# Binding a basic surface on a Gimesia DUF4304 protein

A surface rich in arginine and lysine poses a problem of balance. Their charged tips attract carboxylates, but their long stems can also rest against nonpolar groups, and every charge drawn into an interface must give up some of its water. A site of this kind, on a DUF4304 domain-containing protein from Gimesia, was the target of a 71-residue helical minibinder. All structures and binding outcomes described here came from computational prediction, not from experiment.

Target sequence: MNQVLKELVIPKLRGIGFRGSMPHFRRLRDEQTDLLTFQFSTSGGKFVVEVAFASAGPFETSWGKIIERKKLTAHDLNNRLRLGPKVDGENDFWFIYEGANARPMHELAELLNTHIQTEAETYWNREN

Starting binder: SLTPEEIALAVSEVFDYDDKGALELAQEFIKSASKKEAAALLEELEEDAVGNKNYKKMVERLQKEFDKANN

Folding the sequences together gives this model.
Amino acid sequence: MNQVLKELVIPKLRGIGFRGSMPHFRRLRDEQTDLLTFQFSTSGGKFVVEVAFASAGPFETSWGKIIERKKLTAHDLNNRLRLGPKVDGENDFWFIYEGANARPMHELAELLNTHIQTEAETYWNREN
Amino acid sequence: SLTPEEIALAVSEVFDYDDKGALELAQEFIKSASKKEAAALLEELEEDAVGNKNYKKMVERLQKEFDKANN
């Protein structure tokens, strides 16, 4: 799955201004930092994608840690959006590529690209 | 020649399938560029390395080589 993401998803993500390496990507805008993080299951066979954003300045976590925008990841923020179809109104979608309910890897990549270009971009471009 | 930002993007793209080639690309830029441009590349690469252990190791090696060459 990692190779399929590197071929079909990550180049497009970089094409819209994101920088970084697996699993953390950030897009530095004048007044806002956009964030996207991949999280693979420790059991393998599936992953989630979470997006977030923060103002351009240094970010203070709820436990008092100061993180520079250039080192920020989506997992540093409590307010995150998990990409993908909603299940029973829950934000709990998994991209499953091995085992029961697995989908072809290229199909998962296309689904993810669609959600990045629609759901994620809508979320990142929220005015605050 | 390419800017530090353009080289950093190329290094990240190459790293996905050839980590040795990514290292060599960065080393060649650092040796041929001005001190300011080489330092700018290293700053860009440090940002791209967040959360990636193998990428961090590459950047740490490049930083050490830069510091040794520019003392």

In the starting model, the binder's first helix met the target's Lys6 and Arg14. Its third helix ran past the target's Arg19, Gly20, Ser21, Arg26 and Lys70, and the following loop and fourth helix extended the contact. Each new design was made from the best so far, the incumbent, and judged against it.

## The third helix and its neighbors

The first design carried Glu46Gln + Glu47Ile + Val50Leu + Tyr55Trp, and predicted affinity fell sharply. No reliable binding arrangement emerged. The binder's Glu47 had formed a salt bridge with the target's Lys70, which isoleucine cannot do. Val50 had rested against the target's Arg26 and Lys71, and Tyr55 against Ser21, while Glu46 had no lasting partner. Lost charge and added bulk were both plausible causes.

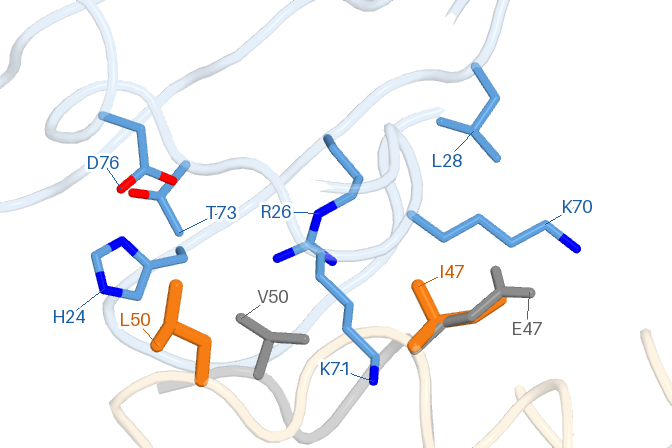
Val50Leu and Glu47Ile are overlaid on the earlier pose near Arg26, Lys70 and Lys71, with old side chains gray, new ones orange and target residues blue. Dashes in these pictures mark polar contacts in a single prediction; a bond that most other predictions lack is treated as absent in the text.

## The first helix and the binder's acidic residues

Glu6Gln left predicted affinity essentially unchanged. Neither side chain at this first-helix position held a lasting contact with the target. Elsewhere, the binder's Glu43 lost its salt bridge to the target's Lys70, apparently at little cost. The starting design remained the incumbent.

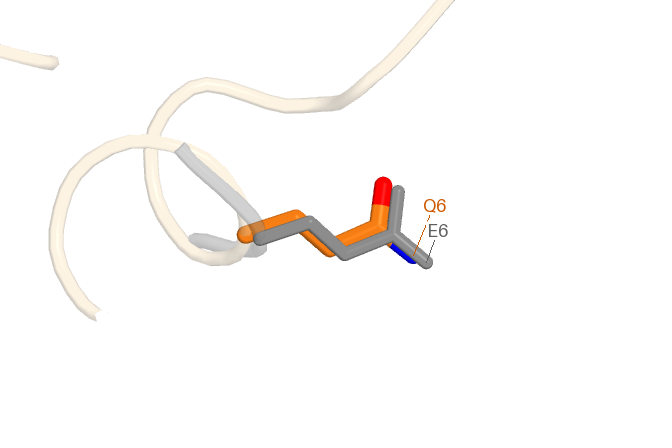
Glu6Gln is shown, with no target residue near enough to be drawn.

With Ser12Gln, predicted affinity decreased. The binder's serine had only grazed the target's Arg14 and Gly20, and the glutamine design could not be placed with confidence. A longer side chain may have had too little room there.

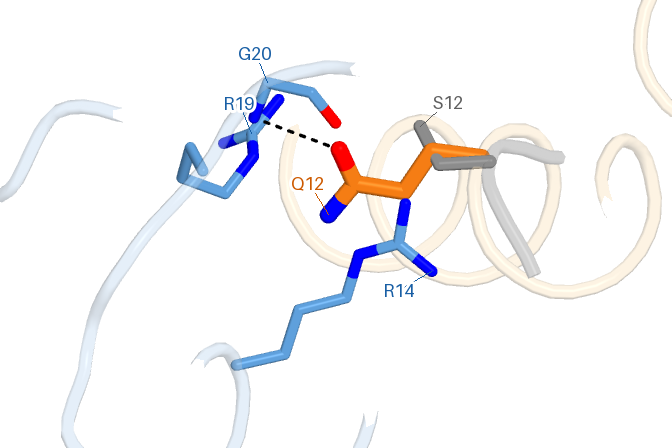
Ser12Gln is shown beside the target's Arg14, Arg19 and Gly20.

Predicted affinity was also lower for Glu6Gln + Asp16Glu + Ser32Ala + Glu37Asp, whose placement was uncertain. Of these binder positions, only Asp16 had steadily engaged the target, lying against Lys6 and pairing with Arg14. Glutamate keeps the charge but carries it farther out, which might have disturbed that pairing, although the swap was never tested alone.

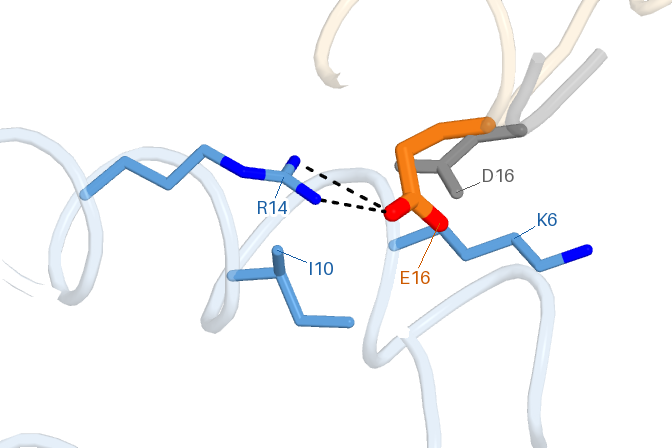
Asp16Glu is shown near the target's Lys6, Ile10 and Arg14.

Ala8Tyr brought a large fall in predicted affinity. The binder's alanine had just brushed the target's Arg19, and with tyrosine no dependable complex was modelled. The light contact probably marked a narrow gap that could not take an aromatic ring.

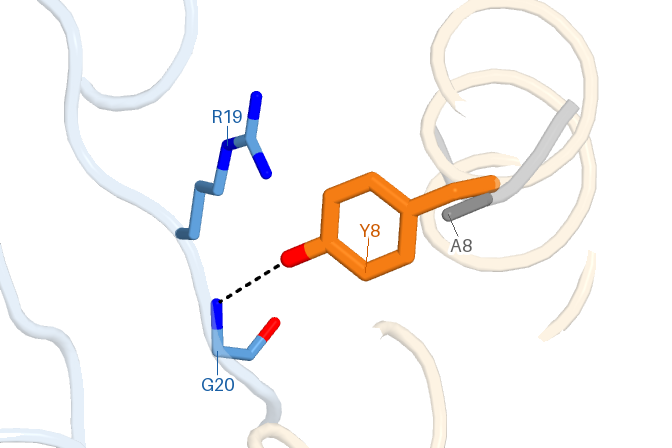
Ala8Tyr is shown beside the target's Arg19 and Gly20.

For Asp16Lys + Glu43Ala + Glu47Val + Val50Trp, predicted affinity was far lower, and the binding geometry was unresolved. The swaps removed the acids that had paired with the target's Arg14 and Lys70, introduced a positive charge near Lys6 and Arg14, and enlarged the loop residue beside Arg26 and Lys71. Repulsion and crowding could both have contributed.

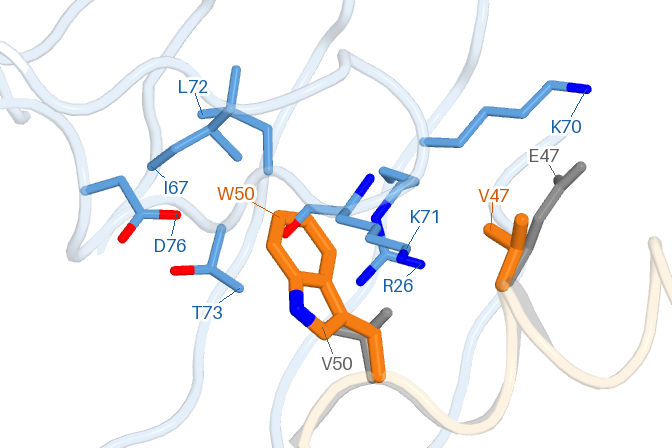
Val50Trp and Glu47Val are overlaid on the earlier pose near the target's Arg26, Lys70 and Lys71.

## Around the target's Arg19 and Gly20

Glu44Leu raised predicted affinity greatly and became the incumbent. In the binder's third helix, a salt bridge to the target's Arg19 gave way to a glancing contact. The binder's Glu43 also lost its bridge to Lys70, and Val50 its contact with Arg26. These losses did not explain the gain. One possibility is that Glu44, close to the binder's Glu47 and Asp48, was a surplus charge, whereas leucine relieved repulsion among the acids and favored the helix.

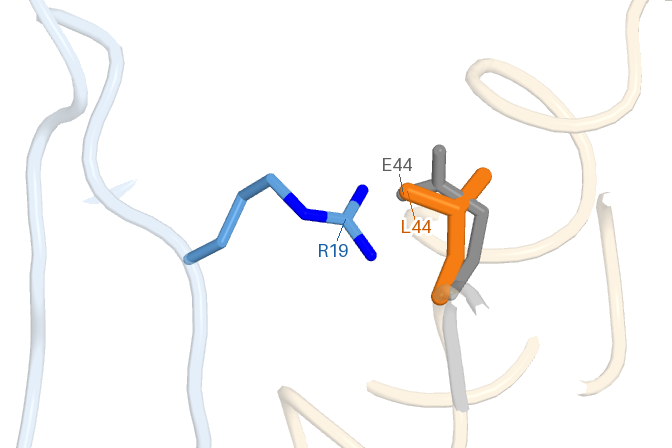
Glu44Leu is shown beside the target's Arg19.

On this background, Ser12Leu + Glu47Gln + Asp48Trp + Tyr55Ser caused a steep decrease in predicted affinity, leaving no trustworthy pose. The binder's Asp48 had paired with the target's Arg19 and hydrogen-bonded to the backbone of Gly20, while its own backbone bonded to Ser21. The design replaced that compact acid with a large ring, neutralized the partner of Lys70, enlarged the residue near Arg14 and shortened the one against Ser21. No single swap could be blamed.

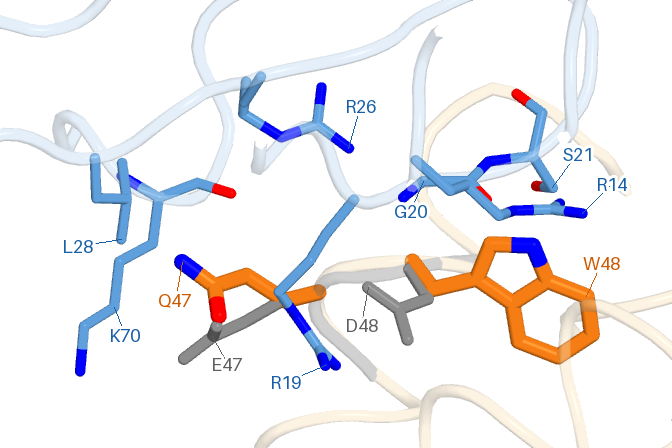
Asp48Trp and Glu47Gln are overlaid on the earlier pose near the target's Arg19, Gly20, Ser21, Arg26 and Lys70.

Predicted affinity fell with Asp48Glu alone. Glutamate retained the hydrogen bonds to the target's Gly20 and Ser21 and lay against Arg19, as the binder's Leu9 now did too, but the salt bridge was gone. The extra methylene seemed to put the charge out of register.

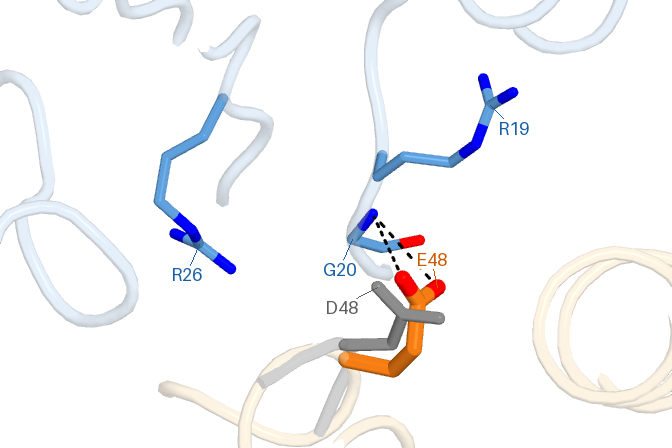
Asp48Glu is shown with the target's Arg19, Gly20 and Arg26.

With Asp48Leu, predicted affinity fell a long way, and the binder found no well-defined position. Leucine branches much as aspartate does, but its side chain can neither pair with the target's Arg19 nor accept a hydrogen bond from Gly20. A similar shape was apparently not enough.

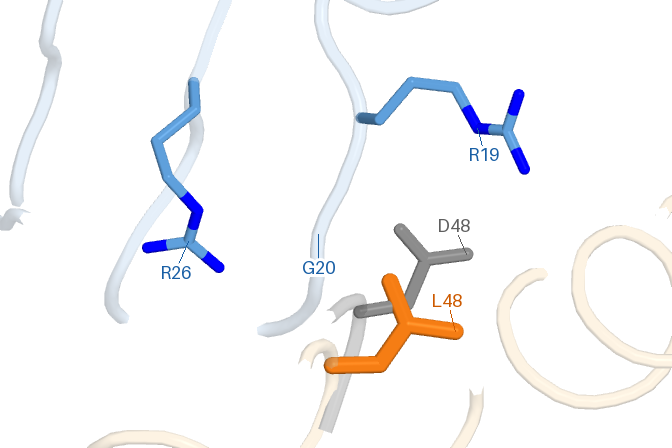
Asp48Leu is shown with the target's Arg19, Gly20 and Arg26.

The design Glu5Arg + Glu47Asp + Asp48Glu + Val50Ser had much lower predicted affinity and an uncertain binding mode. It included a swap already unfavorable alone, Asp48Glu. It also put a positive charge where the binder's Glu5 had skimmed the target's Arg19, shortened the acid reaching Lys70, and made the residue against Lys71 polar. Any of these might have deepened the loss.

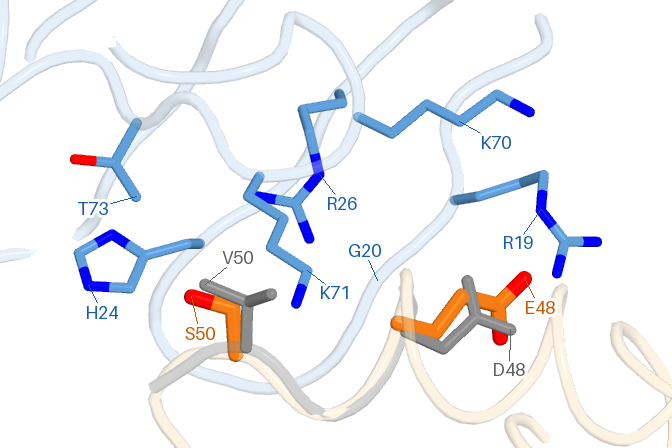
Asp48Glu and Val50Ser are overlaid on the earlier pose near the target's Arg19, Gly20, Lys70 and Lys71.

Ser12Ala made no appreciable difference to predicted affinity. Alanine grazed the target's Arg14 and Gly20 as serine had, and the binder's Asn52 gained a hydrogen bond to Ser21. Taken with the glutamine result, this suggested that small size mattered more than the hydroxyl. The incumbent kept its serine.

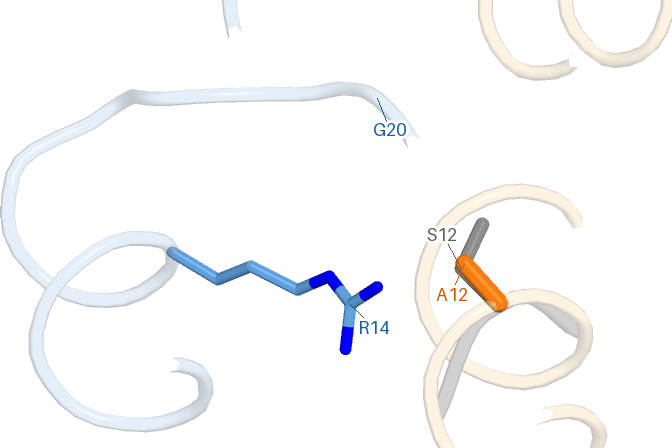
Ser12Ala is shown beside the target's Arg14 and Gly20.

## The target's N-terminal helix and the Arg19 to Met22 stretch

Predicted affinity increased with Tyr17Gln, which joined Glu44Leu in the incumbent. In the previous incumbent, this first-helix tyrosine had hydrogen-bonded to the backbone of the target's Lys6 and leaned on Glu7. Glutamine bonded to the target's Gln3 instead. A flexible amide may have suited this polar edge better than a rigid ring.

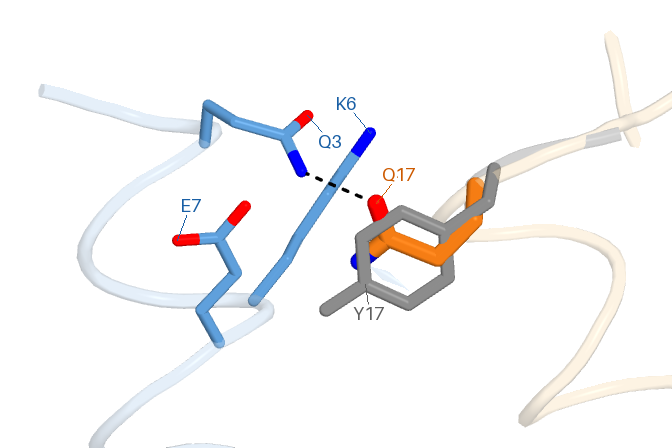
Tyr17Gln is shown with the target's Gln3, Lys6 and Glu7.

Asp48Ser lowered predicted affinity substantially. Serine preserved the contact with the target's Gly20 and the bonds to Ser21, but could form no salt bridge with Arg19. The binder's Leu44, which by now lay against Arg19 and bonded to it through its backbone, lost both interactions. New contacts from the binder's Leu9 to Arg19 and Asn52 to Ser21 did not compensate. Aspartate may therefore have helped hold the arginine in place for its neighbor.

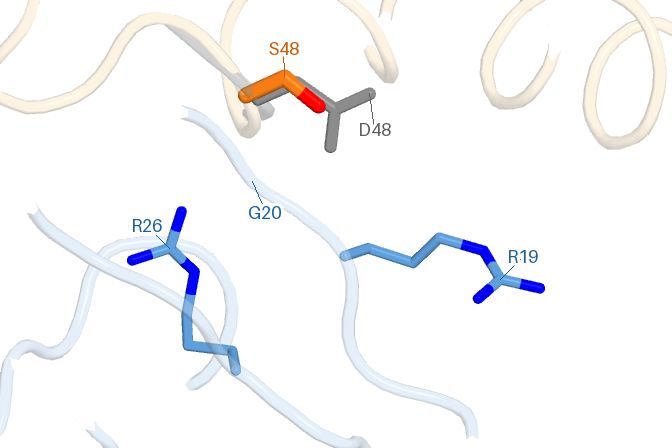
Asp48Ser is shown with the target's Arg19, Gly20 and Arg26.

A large decrease in predicted affinity followed Leu9Phe + Ser12Pro + Leu44Phe + Asp48Asn, for which no credible complex was obtained. Rings replaced the leucines that had rested on the target's Arg14 and Arg19, proline entered the middle of the binder's first helix, and asparagine removed the charge facing Arg19. Each was a possible liability, and their effects could not be separated.

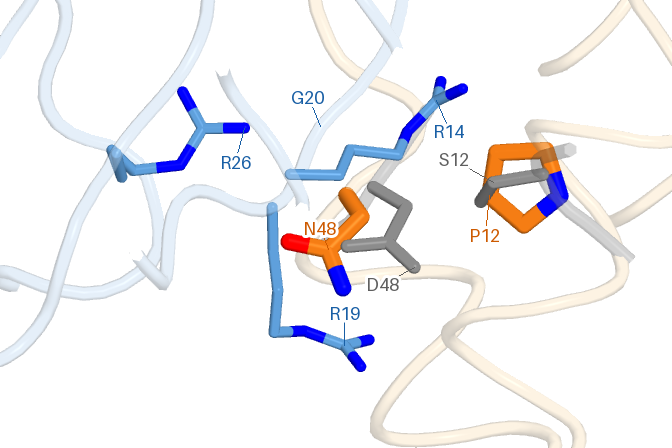
Asp48Asn and Ser12Pro are overlaid on the earlier pose near the target's Arg14, Arg19 and Gly20.

Predicted affinity was far lower with Asn52Leu, and the pose became unreliable. This binder loop residue had nestled against the target's Ser21 and hydrogen-bonded to the backbone of Met22. Leucine's side chain offers no such bond, so it may have left a backbone group unsatisfied or altered the loop's shape.

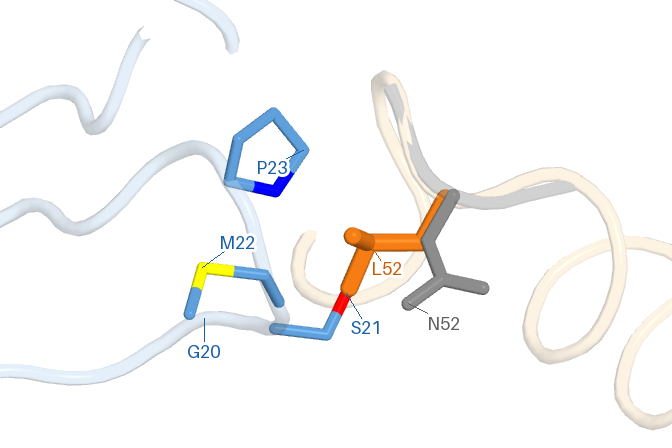
Asn52Leu is overlaid on the earlier pose near the target's Ser21, Met22 and Pro23.

With Ile7Met + Ser12Ala + Glu13Gln + Tyr55Phe, predicted affinity rose, and all four swaps entered the incumbent. The binder's Gln13 settled against the target's Arg14, which glutamate had only skimmed. Phe55 kept the contact with Ser21 without a hydroxyl, Ala12 still grazed Arg14 and Gly20, and Met7, like isoleucine, had no steady target partner. The closer fit to Arg14 was a plausible contributor, but the gain belonged to the set.

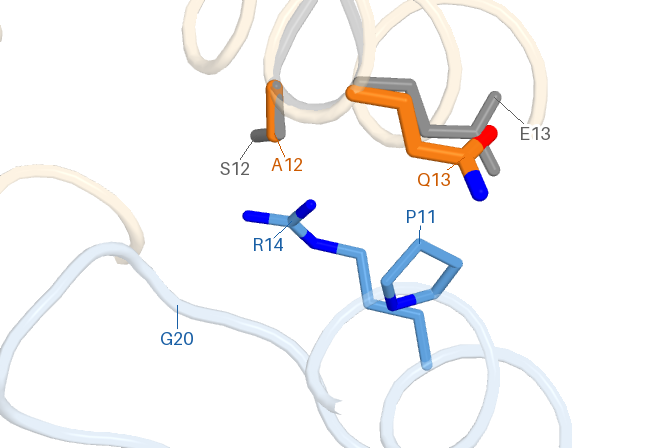
Ser12Ala and Glu13Gln are shown with the target's Pro11, Arg14 and Gly20.

Asp48Tyr decreased predicted affinity. Tyrosine lay against the target's Arg19 and Gly20 and kept the bonds to Ser21, but lost the salt bridge and the hydrogen bond to Gly20. The binder's Leu44 again let go of Arg19. Meanwhile, its Gln13 traded packing against Arg14 for a hydrogen bond and reached Pro11, and Val50 regained Arg26. The ring's contact with arginine perhaps made up for part of what the carboxylate had supplied.

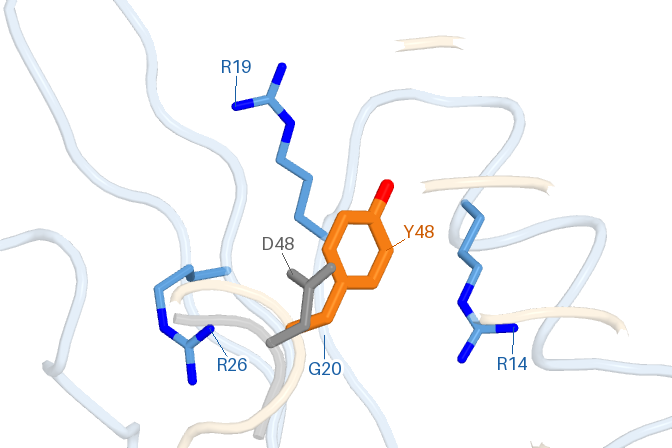
Asp48Tyr is shown with the target's Arg14, Arg19, Gly20 and Arg26.

## What the target asks of a binder

The best design combined Ile7Met + Ser12Ala + Glu13Gln + Tyr17Gln + Leu44 in place of Glu44 + Tyr55Phe. Its predicted affinity was far higher than that of the starting design, and its interface was modelled with confidence.

Final binder: SLTPEEMALAVAQVFDQDDKGALELAQEFIKSASKKEAAALLELLEEDAVGNKNFKKMVERLQKEFDKANN

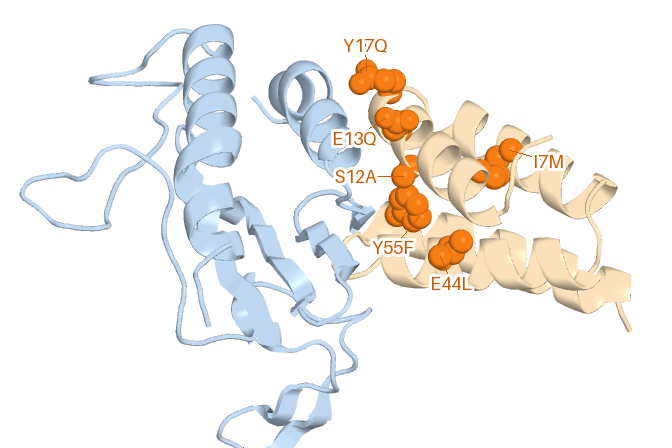
The final complex is shown with the target pale blue, the binder pale orange and the side chains that differ from the start as orange spheres.

The predictions favored precisely placed polar groups along the target's Arg19 to Met22 stretch. Binder position 48 needed aspartate, which paired with Arg19 and bonded to Gly20; glutamate, leucine, serine and tyrosine all lowered predicted affinity. At position 52, asparagine, bonded to the Met22 backbone, was much preferred to leucine.

Around this center, the models favored leucine at binder position 44 beside the target's Arg19, glutamine at 17 facing Gln3, and small residues at 8 and 12. They also retained the binder's Asp16 against Arg14, Glu47 against Arg19 and Lys70, Leu9 and Gln13 against Arg14, Val50 against Lys71 and Phe55 against Ser21, although none of these was tested singly.

The predictions argued against bulk at binder positions 8 and 12, against replacing the polar groups that meet the target's backbone, and against assuming that every possible salt bridge to a basic surface is worth having.